# Mutating an antibody Fv against Ret finger protein-like 4A

The target is Ret finger protein-like 4A, with the sequence: MTLDVDTAQNHLIISDDLLSVYYTPQKQDRKKCAERFHPSPCVLGSSRFTSGRHYWEVVVGTSKEWDIGICKESINRKKAIYLSEKNGFWTVGVRGKKVYSASTDPLTLLLVNPRLHRVGIFLDMLENSVSFWDLSDGSHIYTFLKIPDTDPFRPFFSPASSYPEGDQEQVLSICPVTNPGIFGIPVNPQ

The starting Fv, its heavy (H:) and light (L:) chains each numbered sequentially, is: VH: EVQLQQSGPELVKPGASVKMSCKASGYTFTLDQMHWVKQKPGQGLEWIGFIQSKYGVKKYNEKFKGKATLTSDKSSSTAYMELSSLTSKDSAVYYCARLNYKYYRIDYWGQGTTLTVSS VL: DVLMTQTPLSLPVSLGDQASISCRSSQSLVYEGGNSLLEWYLQKPGQSPKLLIYKASNRFSGVPDRFSGSGSGTDFTLKISRVEAEDLGVYYCFQSLHLPFTFGGGTKLEIK

This is the structural model for those sequences.
């Protein structure tokens, strides 16, 4: 899995290996296309999920603002994004003053260890669920149940779009999975 | 504080290549970018490109694609620029300059490396 | 490419004069959040450029308060309230919003 540069909003920088994304005031010289988010600072993963079970990991580091998860491929990318199940987004994130939430209607507030560094995402299309795991201690974060099976899903990433405070790096990175856990509690990767 | 120390002057023949360096003190593995700028004698400043070494991001002014190659060595906090197929038009002072990610500004410049291309 | 036009190209002054330098961009330099990504540099003879002003109006650390930047969008001004001998040299504006990044042509501040 890599980041799909054709979907990346024009202020997002994608790393050379296509695994990391962050926001910059530098407006990237990318051609307009139907797949690109505008104006919301979002990017999709390259994977397209139509069936089965899928697992990936995201390093969120010390960032105070991000959203990650899945979305429907059919979402409207050309308007301001409101993250909700109704709008085709199944995400966990942190915005504002370290308030963690799931993209339900209304938002579900989450109790997450403030040392959260790495999130495991498990999409089970056989059980119509997507679950989120804190890989620093193996604890469960949230599970969406009864997700629709009518559209393909794409991995979804939205890094912070504000200037950092202090020495924070506001980067989201897709990480190699070393030992995927069928039970959704993988060991920390080496 | 950031200090950028550039390599010494170069006198080279046409057709050769040169690789100049910019060593940073106080610049570490961050989202900061190292920019390169050309100044011909008695002329203005021209942006060449940048490298962000932590994630391997490089951007070039189209004018310098094929002429300049930007690299870095994270372990020594050193950025490099190689100029190939040198002509007299490449004779200039070349500066490195740090773009600060946190404040989004180019705030520190190296002292410059003078390149003279002469037969 | 964004064209950065500075006026005047040469600005002869007497010490103690007020000086004003204009920079005009061919495209807006405003990004999300309302800041204009415009910088001012001074290059003294034989030296590298030094940052004076960033984001149109913010003085860099150690820059005297006789320097001020103003403007937004496409029109920017650098003012020096009382020119001192150490202020002589070439002033450049610079934009960092649109790739490729571009400098103005320079304004030489020199003694009459």

All structures and binding effects described here are computed predictions, not measurements.

## H:K102->G

The first mutant replaces H:K102, a lysine in CDR-H3 that rests against G166 of the target, with glycine. The predicted affinity of this variant roughly matches that of the starting design, which remains the best design so far.

H:G102 forms a backbone-to-backbone hydrogen bond with target G166, while H:Y103 comes against the same residue and L:Y31 reaches target H11. Since the whole side chain can go at no apparent cost, the lysine probably contributes little, or no more than these new contacts repay.

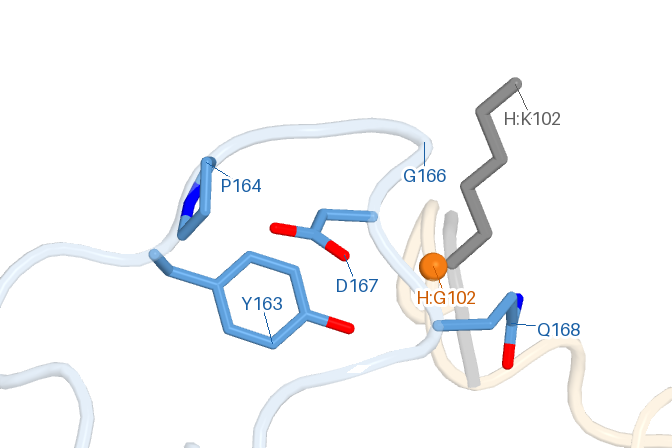
H:K102->G beside target P164, G166 and D167, with the old side chain in gray, the new residue in orange and target residues in blue. Here and below, any dashes link polar atoms that lie close in one sampled model; the text follows the consensus of the predictions, so the two can differ.

## H:Y101->T

The neighboring CDR-H3 residue, H:Y101, lies against Y22 and P164 of the target. Following H:Y101->T, the complex is predicted to be far less stable, and the tyrosine stays.

The mutant cannot be placed reliably on the target, so there are no new contacts to interpret. Threonine keeps a hydroxyl group, but it is short and probably cannot span the space that the aromatic ring fills between a target strand and a nearby loop.

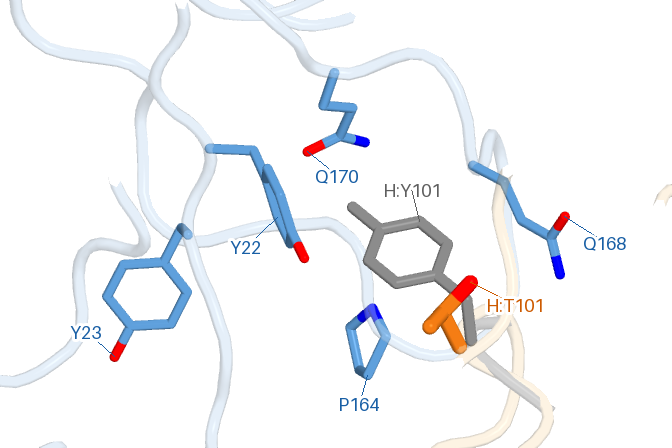
H:Y101->T with target Y22, P164 and Q170.

## H:K102->H

This mutant puts histidine in place of H:K102, whose contact is with target G166. For the H:K102->H variant, the interface is predicted to bind better, and it becomes the best design so far.

H:H102 lies against target P164 and D167 and hydrogen-bonds to the backbone of G166. Elsewhere, L:Y31 gains a hydrogen bond to target Y23. Histidine offers a compact, flat ring with polar nitrogens, so it can both cover a loop and bond to its exposed backbone. That combination, which neither lysine nor glycine provides, may explain the gain.

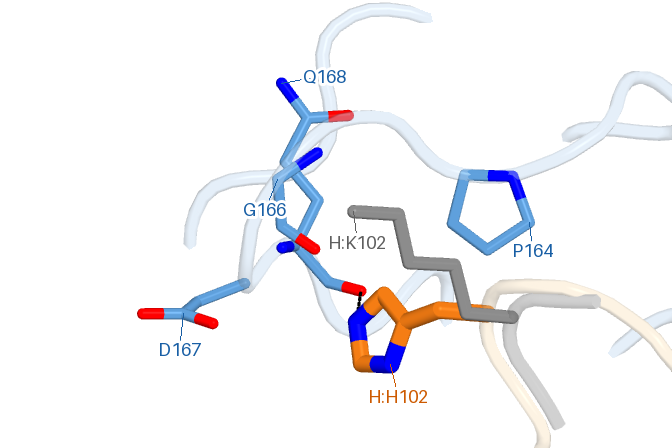
H:K102->H with target P164, G166, D167 and Q168.

## L:Y31->S

In CDR-L1, L:Y31 touches target H11, Y23 and P25 and is hydrogen-bonded to Y23. Relative to the best design so far, L:Y31->S makes the predicted interaction weaker, so it is not kept.

L:S31 makes no lasting contact with the target. Its neighbor L:E32 now touches H11 but gives up its own hydrogen bond to Y23. The tyrosine ring seems to supply both surface and reach, and a hydroxyl held close to the backbone replaces neither.

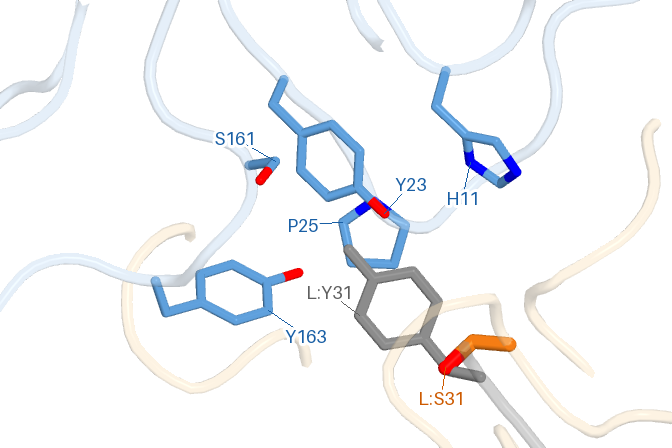
L:Y31->S with target H11, Y23 and P25.

## H:L31->K

H:L31, in CDR-H1, sits against target Y22, E169 and V171. With lysine at this position, the predicted affinity falls far below that of the best design so far, and the leucine is retained.

H:K31 only grazes E169. H:K59 gains a hydrogen bond to target Q28 and H:Y104 meets Y163, but the hydrogen bonds from H:Q52 to Y22 and from L:Y31 to Y23 disappear. A nearby glutamate does not guarantee a salt bridge. The leucine's likely role is to cover the nonpolar surfaces of Y22 and V171, a task poorly suited to a flexible, charged side chain.

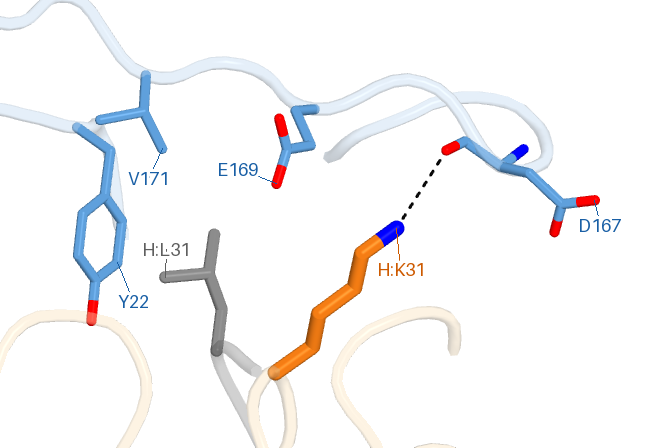
H:L31->K with target Y22, E169 and V171.

## L:S96->F

L:S96, a small residue in CDR-L3, makes only marginal contact with target Q26. Following L:S96->F, the modelled complex is much less stable, and the mutation is dropped.

No dependable binding arrangement emerges, so the contacts cannot explain the loss. One possibility is that the phenyl ring crowds the binder residues that surround target Q26. A residue with little target contact does not necessarily have free space beside it.

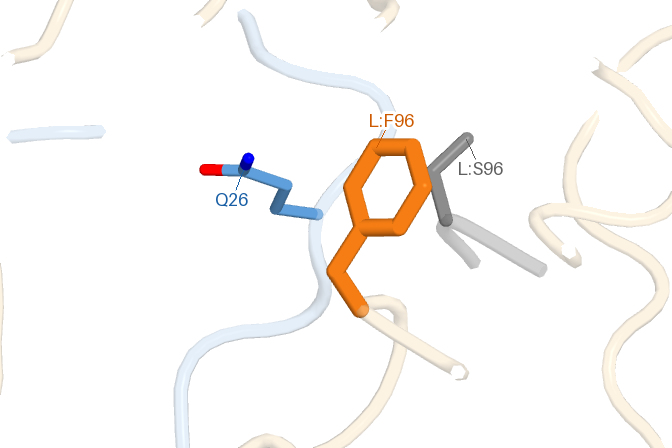
L:S96->F with target Q26.

## H:Y55->F

In CDR-H2, H:Y55 contacts target S15, S20 and V171, and its backbone hydrogen-bonds to that of D16. Changing it to phenylalanine removes only the hydroxyl. The H:Y55->F variant is predicted to bind better and is carried forward together with H:H102.

H:F55 keeps all the earlier contacts and adds target I13, I14, V21 and Y22, although H:V57 leaves I13 and L:Y31 loses its hydrogen bond to Y23. The added partners are largely hydrophobic strand residues. Without a hydroxyl that needs water or a bonding partner, the ring can probably settle more deeply among them.

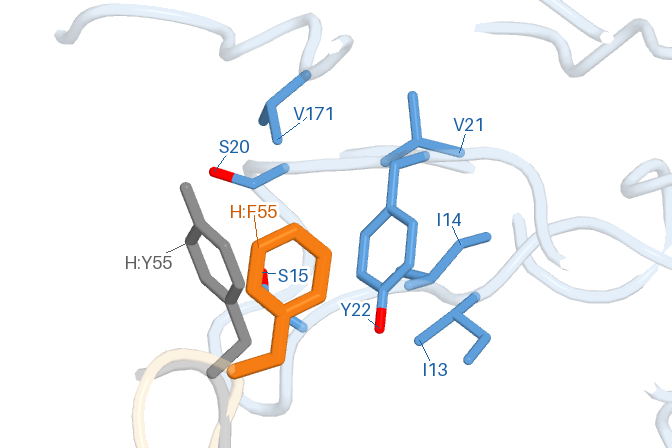
H:Y55->F with target I13, I14, S15, S20, V21, Y22 and V171.

## H:Q52->L

H:Q52, also in CDR-H2, makes a hydrogen bond to target Y22, which leucine cannot form. Relative to the best design so far, H:Q52->L makes the predicted interaction stronger, and this mutant takes its place.

H:L52 nestles against target I13 and Y22. H:V57 regains its contact with I13, and H:Y104 gains a hydrogen bond to the backbone of target Q26. The leucine appears to extend the hydrophobic cluster around H:F55. On such a surface, burying a nonpolar side chain can be worth more than a hydrogen bond that competes with water.

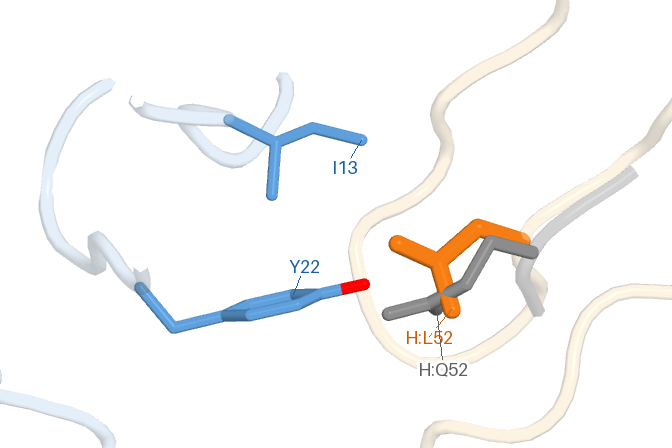
H:Q52->L with target I13 and Y22.

## L:L37->R

L:L37, in CDR-L1, touches target P25. When it becomes arginine, the predicted affinity decreases relative to the best design so far, so leucine remains.

L:R37 still touches P25, and H:Y104 picks up target T24. However, contacts are lost across the heavy chain: H:L31 with V171, H:F50 with Q26 and H:V57 with I13. The arginine finds no charged partner, and its length may shift the Fv enough to loosen these more distant contacts.

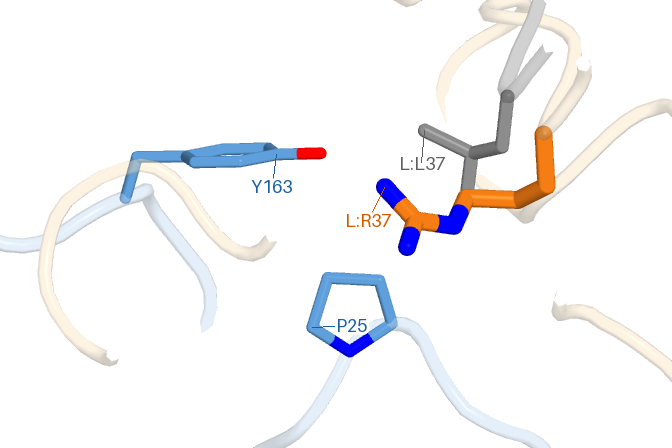
L:L37->R with target P25 and Y163.

## H:Y104->W

H:Y104, in CDR-H3, lies along target P25 and Q26 and hydrogen-bonds to the Q26 backbone. Following H:Y104->W, the complex is expected to be less stable, and the best design so far is unchanged.

H:W104 contacts target T24, P25 and Y163 but no longer engages Q26. H:F50 also loses Q26, while L:Y31 gives up its contact with Y23 and gains a hydrogen bond to Y163. The larger ring seems to find new surface at the expense of the grip on Q26, which tyrosine is better shaped to maintain.

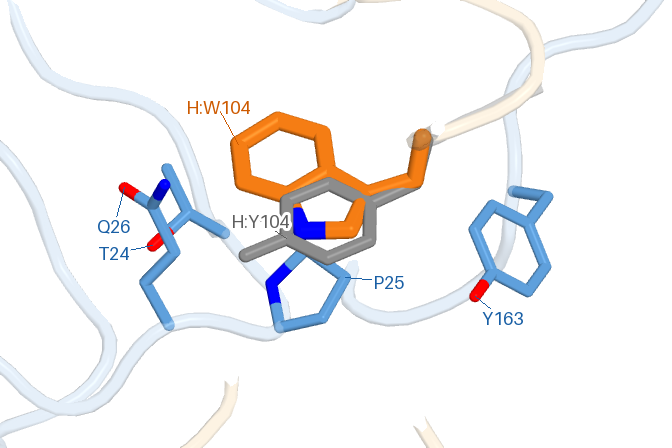
H:Y104->W with target T24, P25, Q26 and Y163.

## H:Y101->F

In the best design so far, H:Y101 contacts target Y22, P164 and E169 and hydrogen-bonds to the backbone of Q170. For the H:Y101->F variant, the interface is predicted to bind far worse, and the mutation is not adopted.

H:F101 retains only Y22. The losses spread, as H:L31 leaves E169, H:H102 leaves P164 and L:Y31 leaves H11. The hydroxyl probably anchors the ring to the target loop through Q170. The same substitution is favorable at H:55, so the value of a tyrosine hydroxyl appears to depend on whether it has a partner.

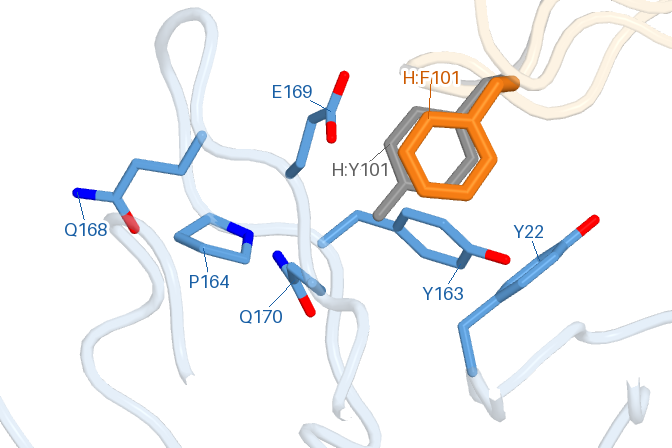
H:Y101->F with target Y22, P164, E169 and Q170.

## L:L97->F

L:L97, in CDR-L3, touches target K27, and the two residues share a backbone hydrogen bond. Relative to the best design so far, L:L97->F makes the predicted interaction neither clearly stronger nor weaker, and leucine is kept.

L:F97 preserves both interactions with K27 and also reaches target H11. Meanwhile, H:V57 loses I13 and H:Y104 loses its bond to the Q26 backbone, so gains and losses may cancel. A bond between backbones needs no particular side chain, which may be why either residue serves.

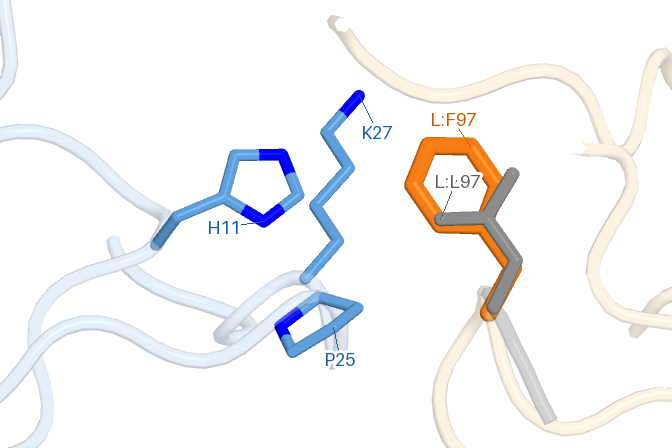
L:L97->F with target H11, P25 and K27.

## H:Y101->L

This mutant places leucine at H:101, where tyrosine meets target Y22, P164 and E169 and bonds to the Q170 backbone. The variant's predicted affinity is greatly decreased relative to the best design so far, and tyrosine again stays.

The modelling yields no trustworthy placement for the complex. Taken with threonine and phenylalanine, the result suggests that a hydroxyl, a ring or hydrophobic bulk alone is insufficient. The site seems to need a ring with a hydrogen-bonding group at its tip.

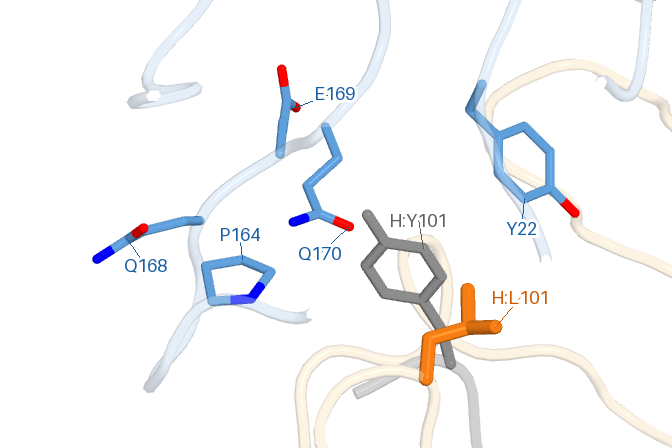
H:Y101->L with target Y22, P164, E169 and Q170.

## H:F55->A

H:F55 is surrounded by target I13, I14, S15, S20, V21, Y22 and V171, with its backbone bonded to D16. Following H:F55->A, the predicted complex is far less stable, so phenylalanine is retained.

The mutant has no well-defined position on the target. Alanine could in principle make the same backbone bond, but its methyl group would leave most of the site empty. The ring shared by tyrosine and phenylalanine is therefore the likely anchor.

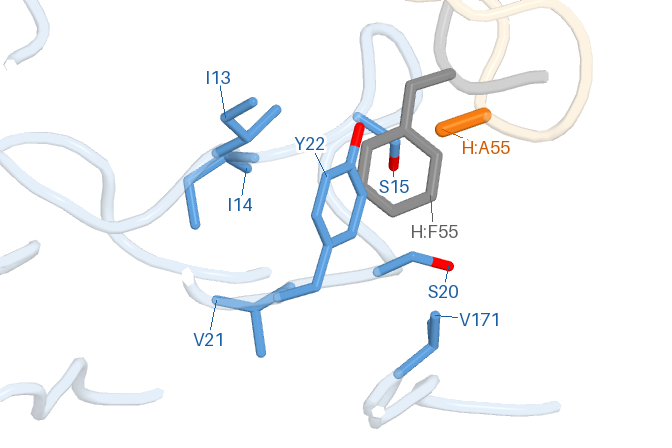
H:F55->A with target I13, I14, S15, S20, V21, Y22 and V171.

## The resulting design

The best design overall carries H:K102->H + H:Y55->F + H:Q52->L. It is predicted to bind far better than the starting Fv, and its interface is modelled with confidence.

Its sequence is: VH: EVQLQQSGPELVKPGASVKMSCKASGYTFTLDQMHWVKQKPGQGLEWIGFILSKFGVKKYNEKFKGKATLTSDKSSSTAYMELSSLTSKDSAVYYCARLNYHYYRIDYWGQGTTLTVSS VL: DVLMTQTPLSLPVSLGDQASISCRSSQSLVYEGGNSLLEWYLQKPGQSPKLLIYKASNRFSGVPDRFSGSGSGTDFTLKISRVEAEDLGVYYCFQSLHLPFTFGGGTKLEIK

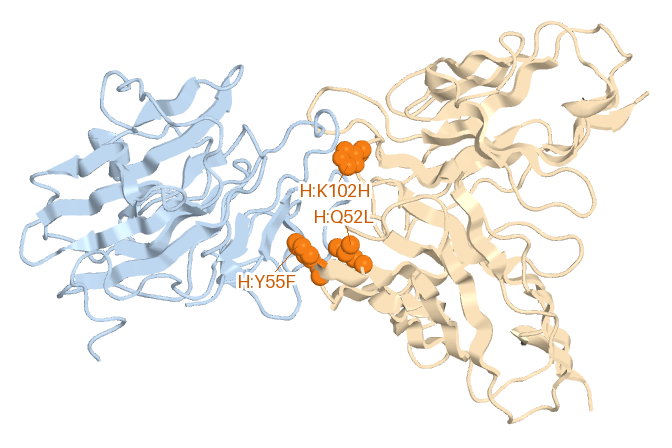
The whole final complex, with the target in pale blue, the binder in pale orange and the side chains that differ from the start as orange spheres.

## What this target wants from a binder

On the target surface formed by I13, Y22 and V171, the predictions favor nonpolar side chains: phenylalanine at H:55 and leucine at H:52 and H:31. Along the target loop from P164 to Q170, they favor rings that can also hydrogen-bond to the backbone, namely tyrosine at H:101 and histidine at H:102. H:Y101 tolerates none of the replacements tried. The salt bridge from H:K54 to target E169 is present in both the starting and final models, though no mutant tests it.

Around target Y23, P25 and Q26, the predictions favor tyrosines at L:31 and H:104, leucine at L:37 and the small serine at L:96, while L:97 accepts leucine or phenylalanine. They disfavor shrinking the aromatic anchors, removing the hydroxyl of H:Y101, replacing the leucines at H:31 and L:37 with long, positively charged side chains, and adding bulk beside target Q26.